# NYN domain-containing protein (Bacteria): minibinder notes

Target, NYN domain-containing protein: MMTKQQKLAVLIDAENVSHTLIRSILLRAACYGSLIVKRAFADWSRPGMRRFKTVLHHHAIEPVHLFSYTPGLNAMDLVNTGQFDGVCLVSSDSDLTPLAFCLRREGVRVYGFG
Starting binder, a 73-residue minibinder: GSVYVYKIGNTIFVKYKVDNLIVFISFDIKKDTGILKRKFEYDDEKYSLEVDLKNKTLTDQDGKVYKFEIKKR

Backbone model:
């Protein structure tokens, strides 16, 4: 029996999730497939993001700097590549619902954490 | 580095990638005209990006010029 390995992108709304939760979230997300991209979105120039920057290094998470805080914009970049079966959206913010809808219309599975 | 640009409705999105940092910028084509500038600091480095939507170029903090095409979504 052959099981397809699901390719997942993890998109972290770093301004709306505690850095202390990232390790556990990544462990849970890995149960759904291979985490081939991990990105964290924030205004990284803010002093309050210092502890999250440490988490980026520990987990090989790419920082994505935003001037206008709109988390859904970066997920559309991933859809353009066509390299992912699913997306793990990490945030405590309900503003991600429209993004989840858009991604599902593109045939992308969406898992929520936060 | 690399630059990728796409349009959704009246909004232009610019993705600039350098080293391990990704930067996204959005512009409203009805409101934003001319040379569009964005500046920030990350990890003790200063970044300065100038986007010219008419000539389809992005110039970064090192003076490197990237020509791009605008992809529609």
């Amino acid at each position: 029996m052959m099981t397809k390995q699901q390719k997942l992108a993890v998109l972290i709304d770093a301004e709306n999730v505690s850095h202390t939760l990232i390790r556990s979230i990544l462990l849970r997300a890995a149960c759904y497939g291979s985490l081939i991209v991990k990105r964290a979105f924030a205004d990284w120039s803010r002093p309050g993001m210092r502890r999250f920057k440490t988490v980026l290094h520990h987990h090989a998470i790419e920082p994505v700097h935003l001037f206008s805080y709109t988390p859904g914009l970066n997920a559309m970049d991933l859809v353009n590549t066509g390299q992912f079966d699913g997306v793990c959206l990490v945030s405590s913010d309900s503003d991600l619902t429209p993004l989840a809808f858009c991604l599902r219309r593109e045939g992308v599975r969406v898992y929520g954490f936060g | 580095g690399s630059v990728y640009v796409y349009k959704i409705g009246n909004t232009i999105f610019v993705k600039y990638k350098v080293d391990n940092l990704i930067v996204f910028i959005s512009f409203d084509i009805k409101k934003d005209t001319g040379i569009l500038k964005r500046k920030f600091e990350y990890d003790d480095e200063k970044y300065s990006l100038e986007v010219d939507l008419k000539n389809k170029t992005l110039t970064d903090q090192d003076g490197k010029v990237y020509k791009f095409e605008i992809k529609k979504r």

Everything below, structures and outcomes alike, is computed by a structural model and not measured; the effects are likely, but unverified.

## Strand 2 and its surroundings

As long as F13W is included, the binder is predicted to underperform the incumbent, here the starting design. F13 sits on the binder's strand 2. Neither version gives a placement on the target that can be trusted, so there are no contacts to explain the drop. The swap trades one aromatic ring for a bulkier one. F13 stays.

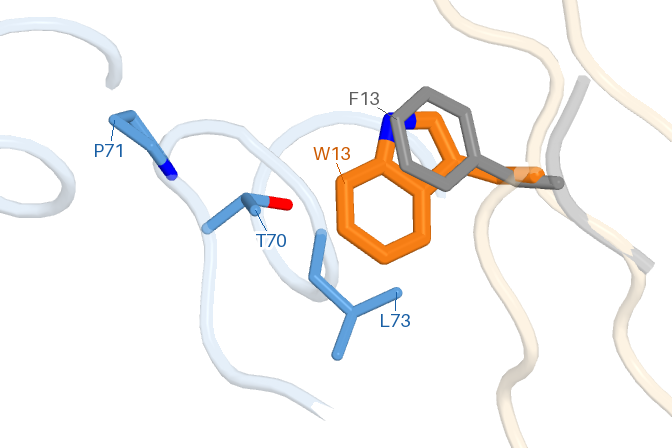
Close-up of F13W near the target's T70, P71 and L73, with the old side chain in gray, the new one in orange and the target's residues in blue. These views use one predicted model apiece and draw its polar contacts as dashes; the text goes by what most predictions agree on, which may be fewer bonds.

The predicted grip of the R38Y/E41M/R73W mutant on the target loosens. R38 and E41 are on strand 4 and R73 is in the loop at the C-terminal end. Together the swaps remove two positive charges and one negative charge. With no reliable placement before or after, the model can't say which loss matters, if any. The starting design remains the incumbent.

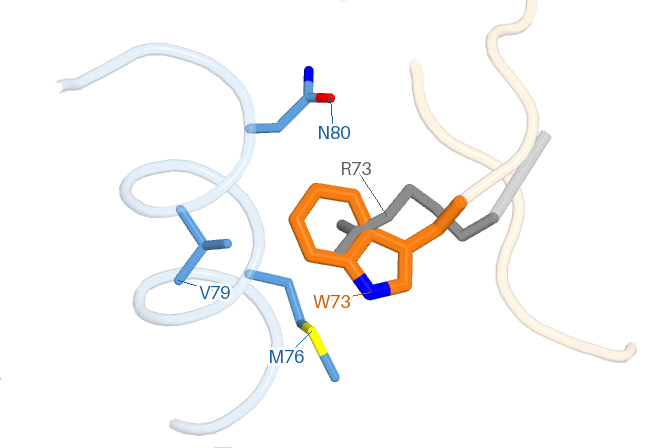
Close-up of R73W, with the target's M76, V79 and N80 drawn.

It is through T11R/D44E that the binder is modified next, and its computed affinity for the target rises. R11 is on strand 2, E44 in a loop. The first swap adds a positive charge; the second keeps the negative charge on a longer side chain. The complex now has a placement that can be read, yet neither new side chain holds a steady contact with the target, so the gain goes unexplained. This mutant becomes the incumbent.

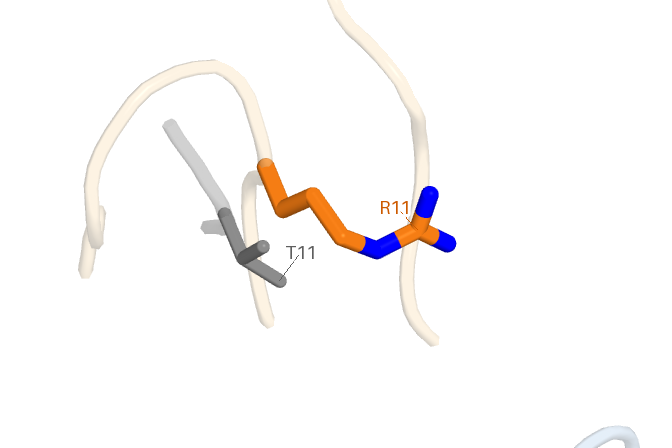
Close-up of T11R, with no target residue close enough to be drawn.

## Strands 3 and 4 across H65 and F67

As long as F24Y/R73W is included, the binder is predicted to fall far behind the incumbent. F24, on strand 3, pairs backbone to backbone with the target's H65 and rests its ring on L66, L73 and N74. R73 forms a salt bridge with the target's D77. The mutant has no dependable placement. Tryptophan can't replace the arginine's charge beside D77, which may contribute, but Y24 changes too and the two effects can't be separated. Both swaps are dropped.

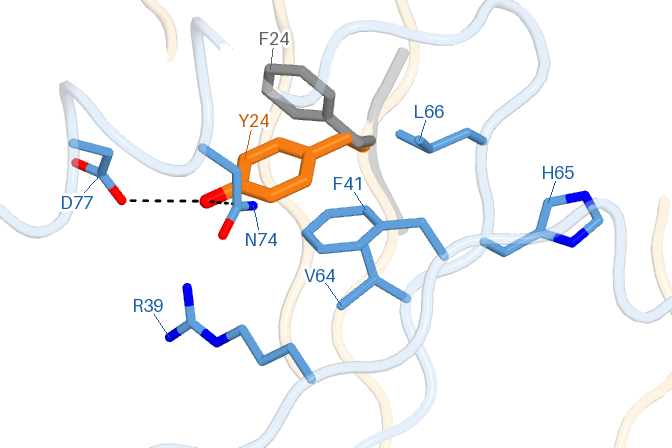
Close-up of F24Y, with the target's R39, F41, V64, H65, L66, N74 and D77 drawn.

The predicted grip of the I25S/F40R/R73N mutant loosens greatly. In the incumbent, I25 on strand 3 lies against the target's F67, F40 on strand 4 covers H65 and F67, and R73 pairs with D77. The model loses its hold on where the mutant binds. A likely reason is that small, polar serine and charged arginine are poor partners for the ring of F67, though the lost charge at position 73 could also count. The incumbent is unchanged.

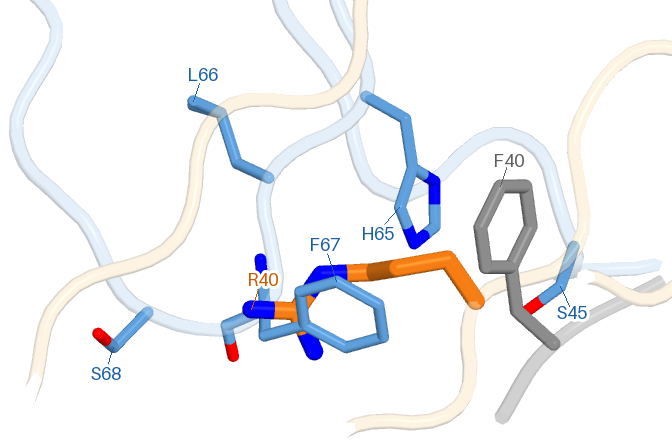
Close-up of F40R, laid onto the earlier design's pose, with the target's S45, H65, L66, F67 and S68 drawn.

It is through F13W, now made on the newer incumbent, that the binder is modified, and its predicted affinity falls. Here F13 can be seen against the target's L73. With W13 the placement is no longer reliable. The larger side chain probably doesn't fit the space that phenylalanine fills, although no contacts survive to show it. F13 is kept.

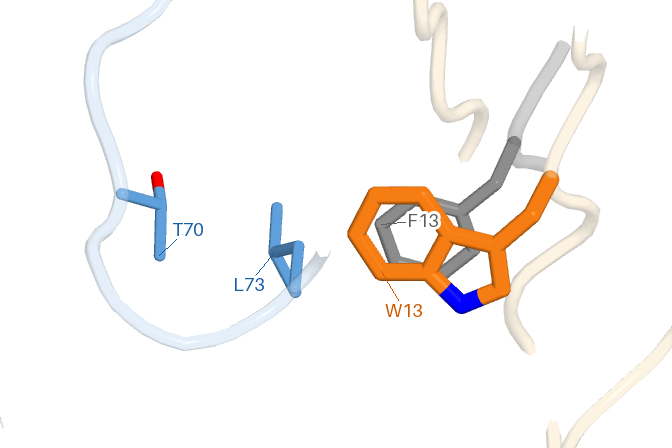
Close-up of F13W, with the target's T70 and L73 drawn.

As long as K39F/Y42L is included, the binder is expected to do far worse than the incumbent. Both positions are on strand 4. K39 only grazes the target's F67, while Y42 lies over W44, K53 and P63. The mutant's pose can't be trusted. Leucine has no aromatic ring to set against W44, a plausible cause, but K39F comes along with it and can't be ruled out. Neither swap is carried forward.

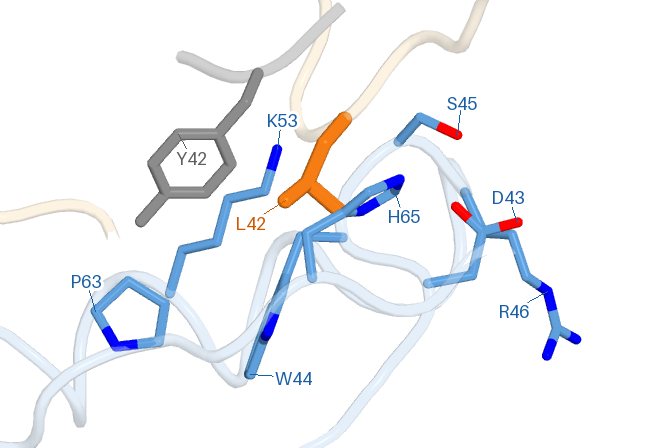
Close-up of Y42L, laid onto the earlier design's pose, with the target's D43, W44, S45, R46, K53, P63 and H65 drawn.

The predicted grip of the N20M/I22S/E41T mutant loosens. I22, on strand 3, packs against the target's R39 and V64 and pairs through its backbone with P63 and H65. N20, in the loop before that strand, has only a light touch on E62 and P63, as E41 on strand 4 has on W44 and S45. No reliable placement remains. Serine is much smaller than isoleucine and probably gives V64 too little to pack against, but three swaps share the result. The incumbent holds its place.

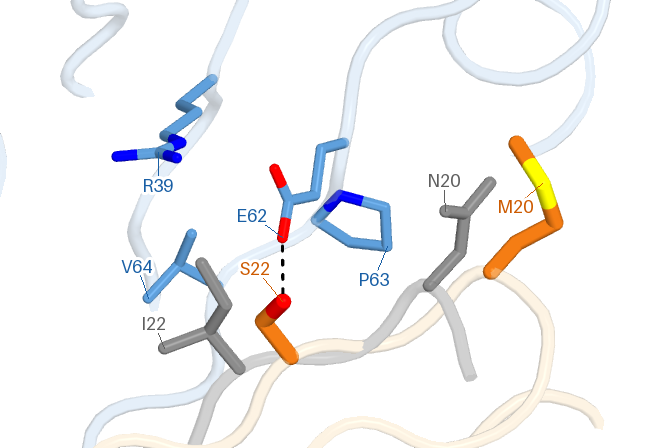
Close-up of I22S and N20M, with the target's R39, E62, P63 and V64 drawn.

## From W44 and K53 to the E62 edge

It is through F24L/E41S/Y42W that the binder is modified, and its computed affinity rises. L24 keeps the backbone pairing with the target's H65 and the packing on L66, but gives up L73 and N74. S41 gains a hydrogen bond from its backbone to S45. W42 covers the same W44, K53 and P63 as the tyrosine did. Elsewhere, R73 loses its salt bridge with D77. Tryptophan's broad aromatic surface probably suits this patch, though the shares of the three swaps are unknown. All three are carried forward.

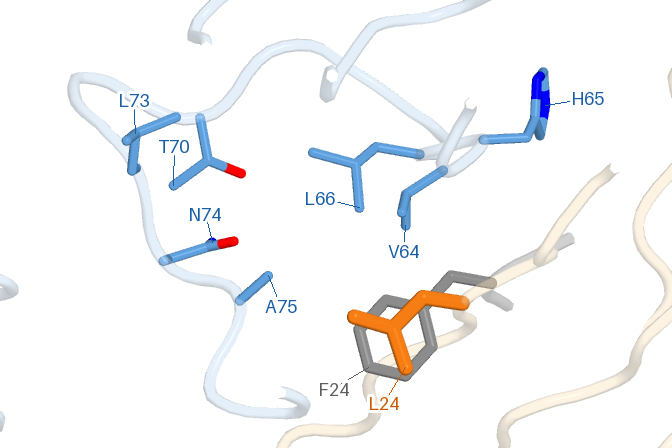
Close-up of F24L, with the target's V64, H65, L66, T70, L73, N74 and A75 drawn.

As long as I22T/V23L/R73Q is included, the binder is predicted to outbind the incumbent. T22 keeps its backbone pairing with the target's P63 and H65 and its packing on V64, loses R39, and gains a hydrogen bond to E62. L23 stays on H65 and F67, as valine did. Q73 gives up R73's contacts with M76 and N80. The binder also shifts on the target, bringing N20 against E62, F40 against W44, and K17 close to the like-charged R39. Threonine may suit position 22 because it has a polar group for E62 and still some bulk for V64. The triple mutant is the new incumbent, with no single swap credited.

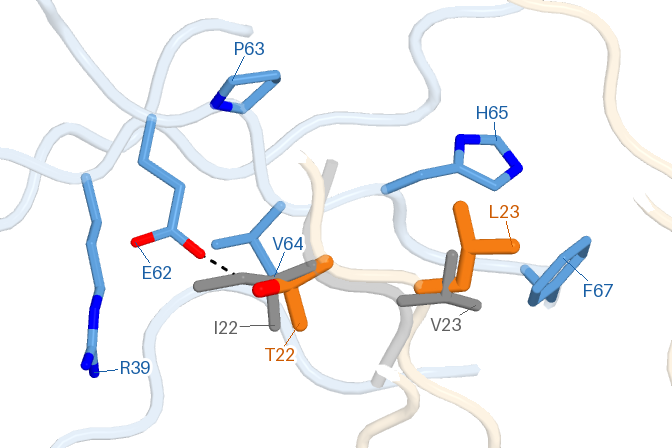
Close-up of I22T and V23L, with the target's R39, E62, P63, V64, H65 and F67 drawn.

## Around N74 and the Y69 to P71 loop

The predicted grip of the Y6V/S26D/R38P mutant on the target loosens greatly. Y6, on strand 1, packs on the target's N74 and hydrogen-bonds to it. S26, on strand 3, lightly meets Y69, T70 and P71, and R38 on strand 4 lies along F67. The mutant has no placement worth reading. Valine can't make the tyrosine's side-chain hydrogen bond, which may be part of the loss, but the other two swaps are equally open to blame. The incumbent stays.

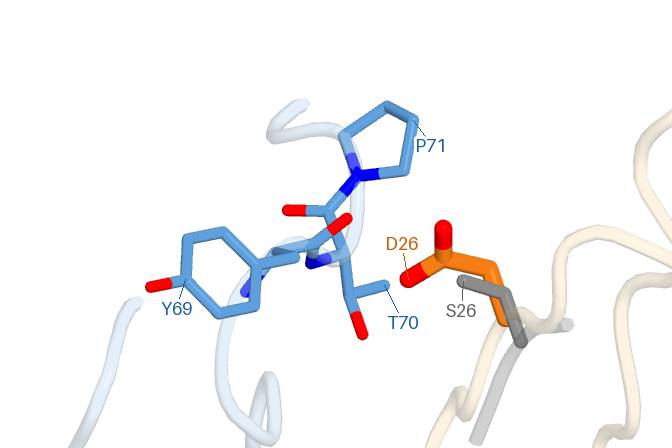
Close-up of S26D, laid onto the earlier design's pose, with the target's Y69, T70 and P71 drawn.

It is through I29Q alone that the binder is modified, and its computed affinity rises. Position 29 is in a loop and has no steady contact with the target in either version. The visible changes are elsewhere: R11 gains a hydrogen bond to the backbone of the target's Y69, and K15 is no longer crowded by the like charge of R39. Glutamine is polar where isoleucine is greasy, which probably suits a residue away from the target. I29Q is carried forward.

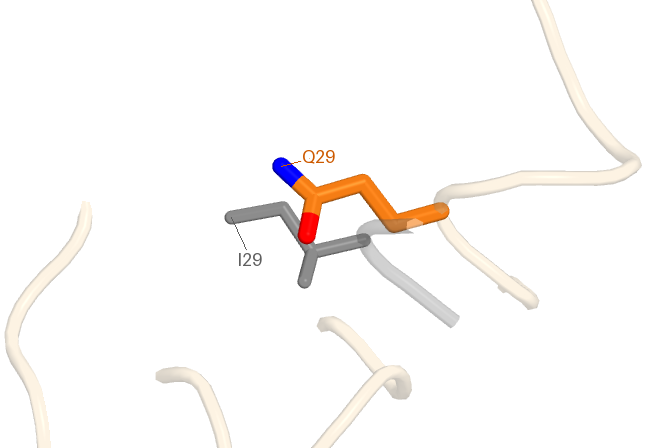
Close-up of I29Q, with no target residue close enough to be drawn.

As long as T59I is included, the binder is predicted to fall far short of the incumbent. T59 is on strand 6 and touches nothing on the target, before or after. Even so, R11 loses its hydrogen bond to Y69, F13 its packing on P71, and K17 its salt bridge with E62, while K15 returns to the neighborhood of R39. The effect must be indirect, and the contacts don't show how it arises. T59 is retained.

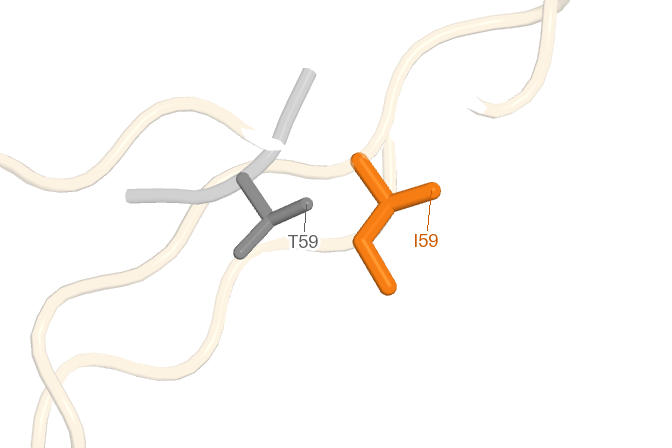
Close-up of T59I, with no target residue close enough to be drawn.

The predicted grip of the L23V mutant loosens greatly. This lone swap returns strand 3 to its earlier valine, which still packs on the target's H65 and F67. But the binder shifts: R11 loses Y69, K17 loses E62, and F13 moves from P71 to L73. L21 gains H65, and K15 again nears R39. Valine is smaller than leucine, so it probably fills this spot less well. L23 stays.

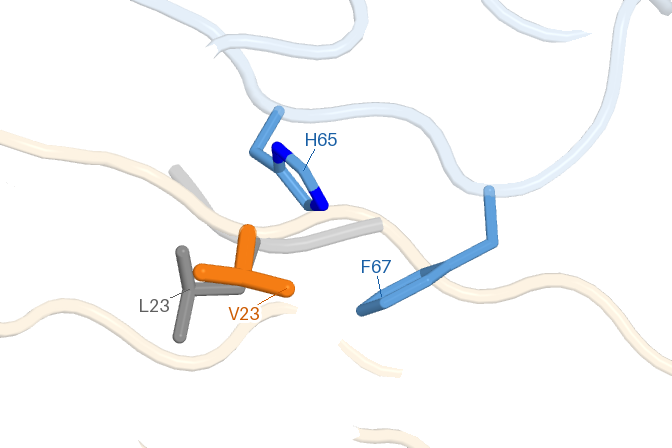
Close-up of L23V, with the target's H65 and F67 drawn.

It is through F13W/R38P that the binder is modified, and its predicted affinity falls far. F13 now packs on the target's P71, and R38 on F67. The mutant's placement can't be relied on. Proline lacks arginine's long side chain and so has less to lay along F67, a possible factor beside the bulkier W13. Neither swap is kept.

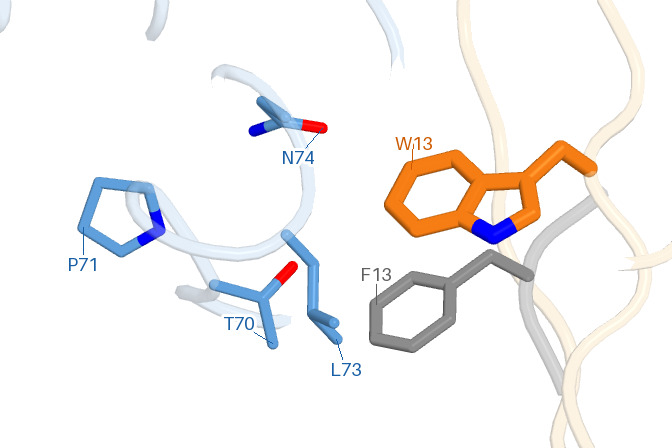
Close-up of F13W, with the target's T70, P71, L73 and N74 drawn.

## Both flanks of the sheet

As long as I8L/K17E/F40W is included, the binder is expected to trail the incumbent by a wide margin. I8 on strand 1 packs on the target's M76. K17 on strand 2 makes a salt bridge with E62 despite sitting near R39. F40 covers W44, S45, H65 and F67. No reliable pose is left. Reversing the charge at 17 sets it against E62, a likely cost, but the other swaps may matter as much. The incumbent is unchanged.

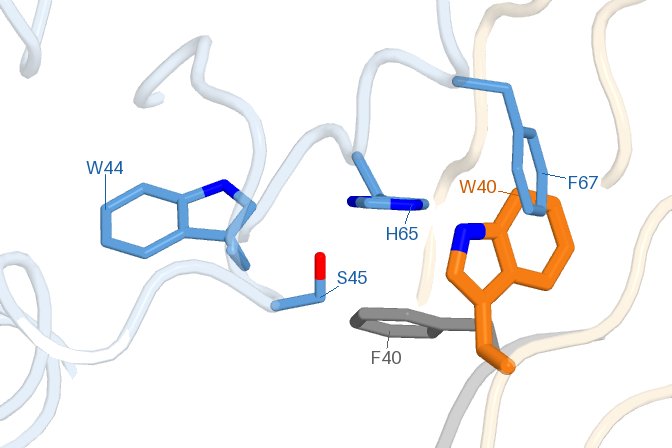
Close-up of F40W, laid onto the earlier design's pose, with the target's W44, S45, H65 and F67 drawn.

The predicted grip of the F13W mutant, tested alone on this incumbent, loosens greatly. This time the contacts can be read: W13 leaves the target's P71 and packs on M76. R11 and S26 both lose hydrogen bonds to the backbone of Y69, and L24 trades T70 for V64. The larger ring probably can't sit where phenylalanine does without disturbing its neighbors. F13 stays.

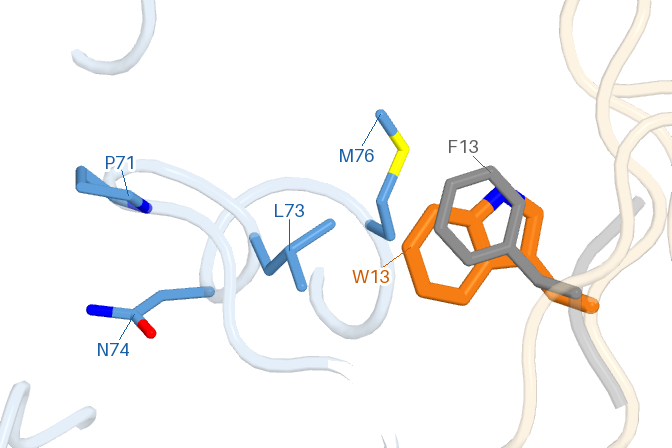
Close-up of F13W, with the target's P71, L73, N74 and M76 drawn.

It is through Y4D/F13W/R38P that the binder is modified, and its predicted affinity falls far. Y4, on strand 1, has no steady contact with the target, whereas F13 packs on P71 and R38 on F67. The placement is lost. The oversized W13 is a likely contributor, since it does harm alone; what Y4D adds is unclear. None of the three is carried forward.

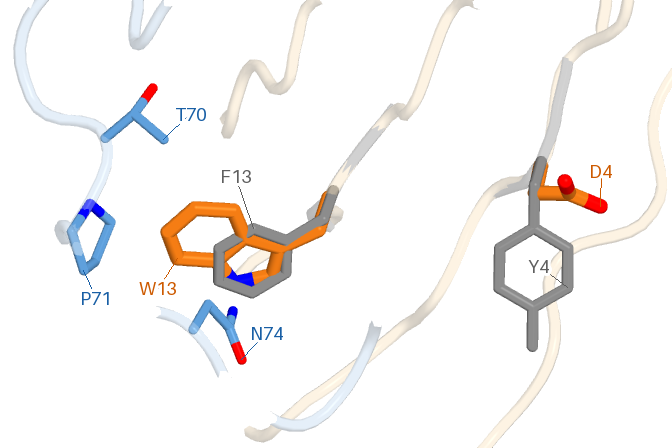
Close-up of F13W and Y4D, laid onto the earlier design's pose, with the target's T70, P71 and N74 drawn.

As long as R11K/L24Y/F40L is included, the binder is predicted to do far worse than the incumbent. R11 hydrogen-bonds to the backbone of the target's Y69. L24 pairs through its backbone with H65 and F67 and packs on L66 and T70, while F40 spans W44, S45, H65 and F67. The mutant has no trustworthy pose. Leucine at 40 gives up the aromatic ring that faces W44 and F67, one plausible loss among three. The incumbent stands.

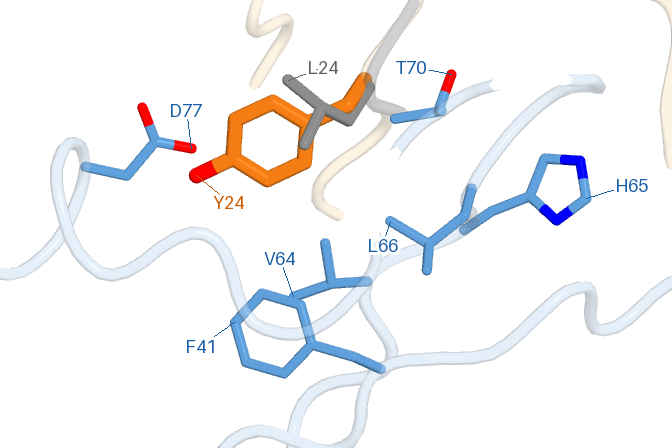
Close-up of L24Y, laid onto the earlier design's pose, with the target's F41, V64, H65, L66, T70 and D77 drawn.

## What this target wants from a binder

The best design overall is the I29Q mutant, predicted to be far better than the start. It carries T11R, I22T, V23L, F24L, I29Q, E41S, Y42W, D44E and R73Q.

Final binder: GSVYVYKIGNRIFVKYKVDNLTLLISFDQKKDTGILKRKFSWDEEKYSLEVDLKNKTLTDQDGKVYKFEIKKQ

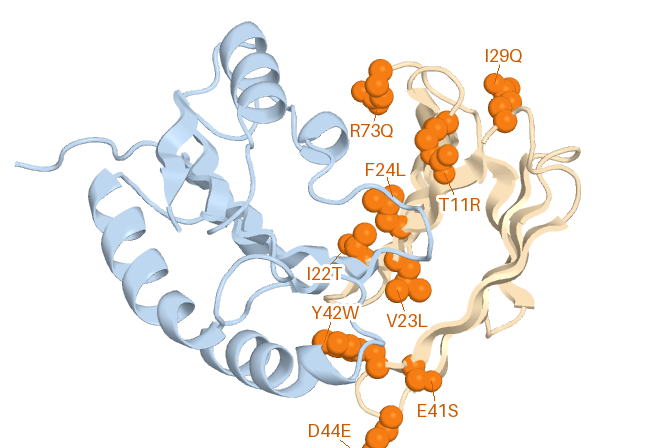
The whole final complex, with the target in pale blue, the binder in pale orange and the side chains that differ from the start as orange spheres.

The predictions favor a binder that lays strand 3 along the target's P63 to F67 stretch, pairing backbone to backbone, with strand 4 beside it.

On strand 3, position 23 wants leucine; valine alone is predicted to cost a lot. Threonine at 22 and leucine at 24 belong to winning combinations, while serine at 22 and tyrosine at 24 appear only in losing ones. I25 offers F67 a greasy side chain, and S26 hydrogen-bonds around Y69 and T70.

On strand 4, an aromatic side chain at 42 suits W44, K53 and P63, with tryptophan in the best design. Phenylalanine at 40 covers W44, H65 and F67. Arginine, tryptophan and leucine there all come with losses, but never alone.

On strand 2, F13 should stay: tryptophan lowers the prediction every time, including alone. K17 offers a positive charge to E62, and R11 reaches the backbone of Y69.

Residues away from the target count too. Glutamine at 29 helps on its own, and isoleucine at 59 hurts on its own. The salt bridge from R73 to D77 seems dispensable, since designs without it still improve. Proline at 38 is best avoided, with the caution that it is never tested alone.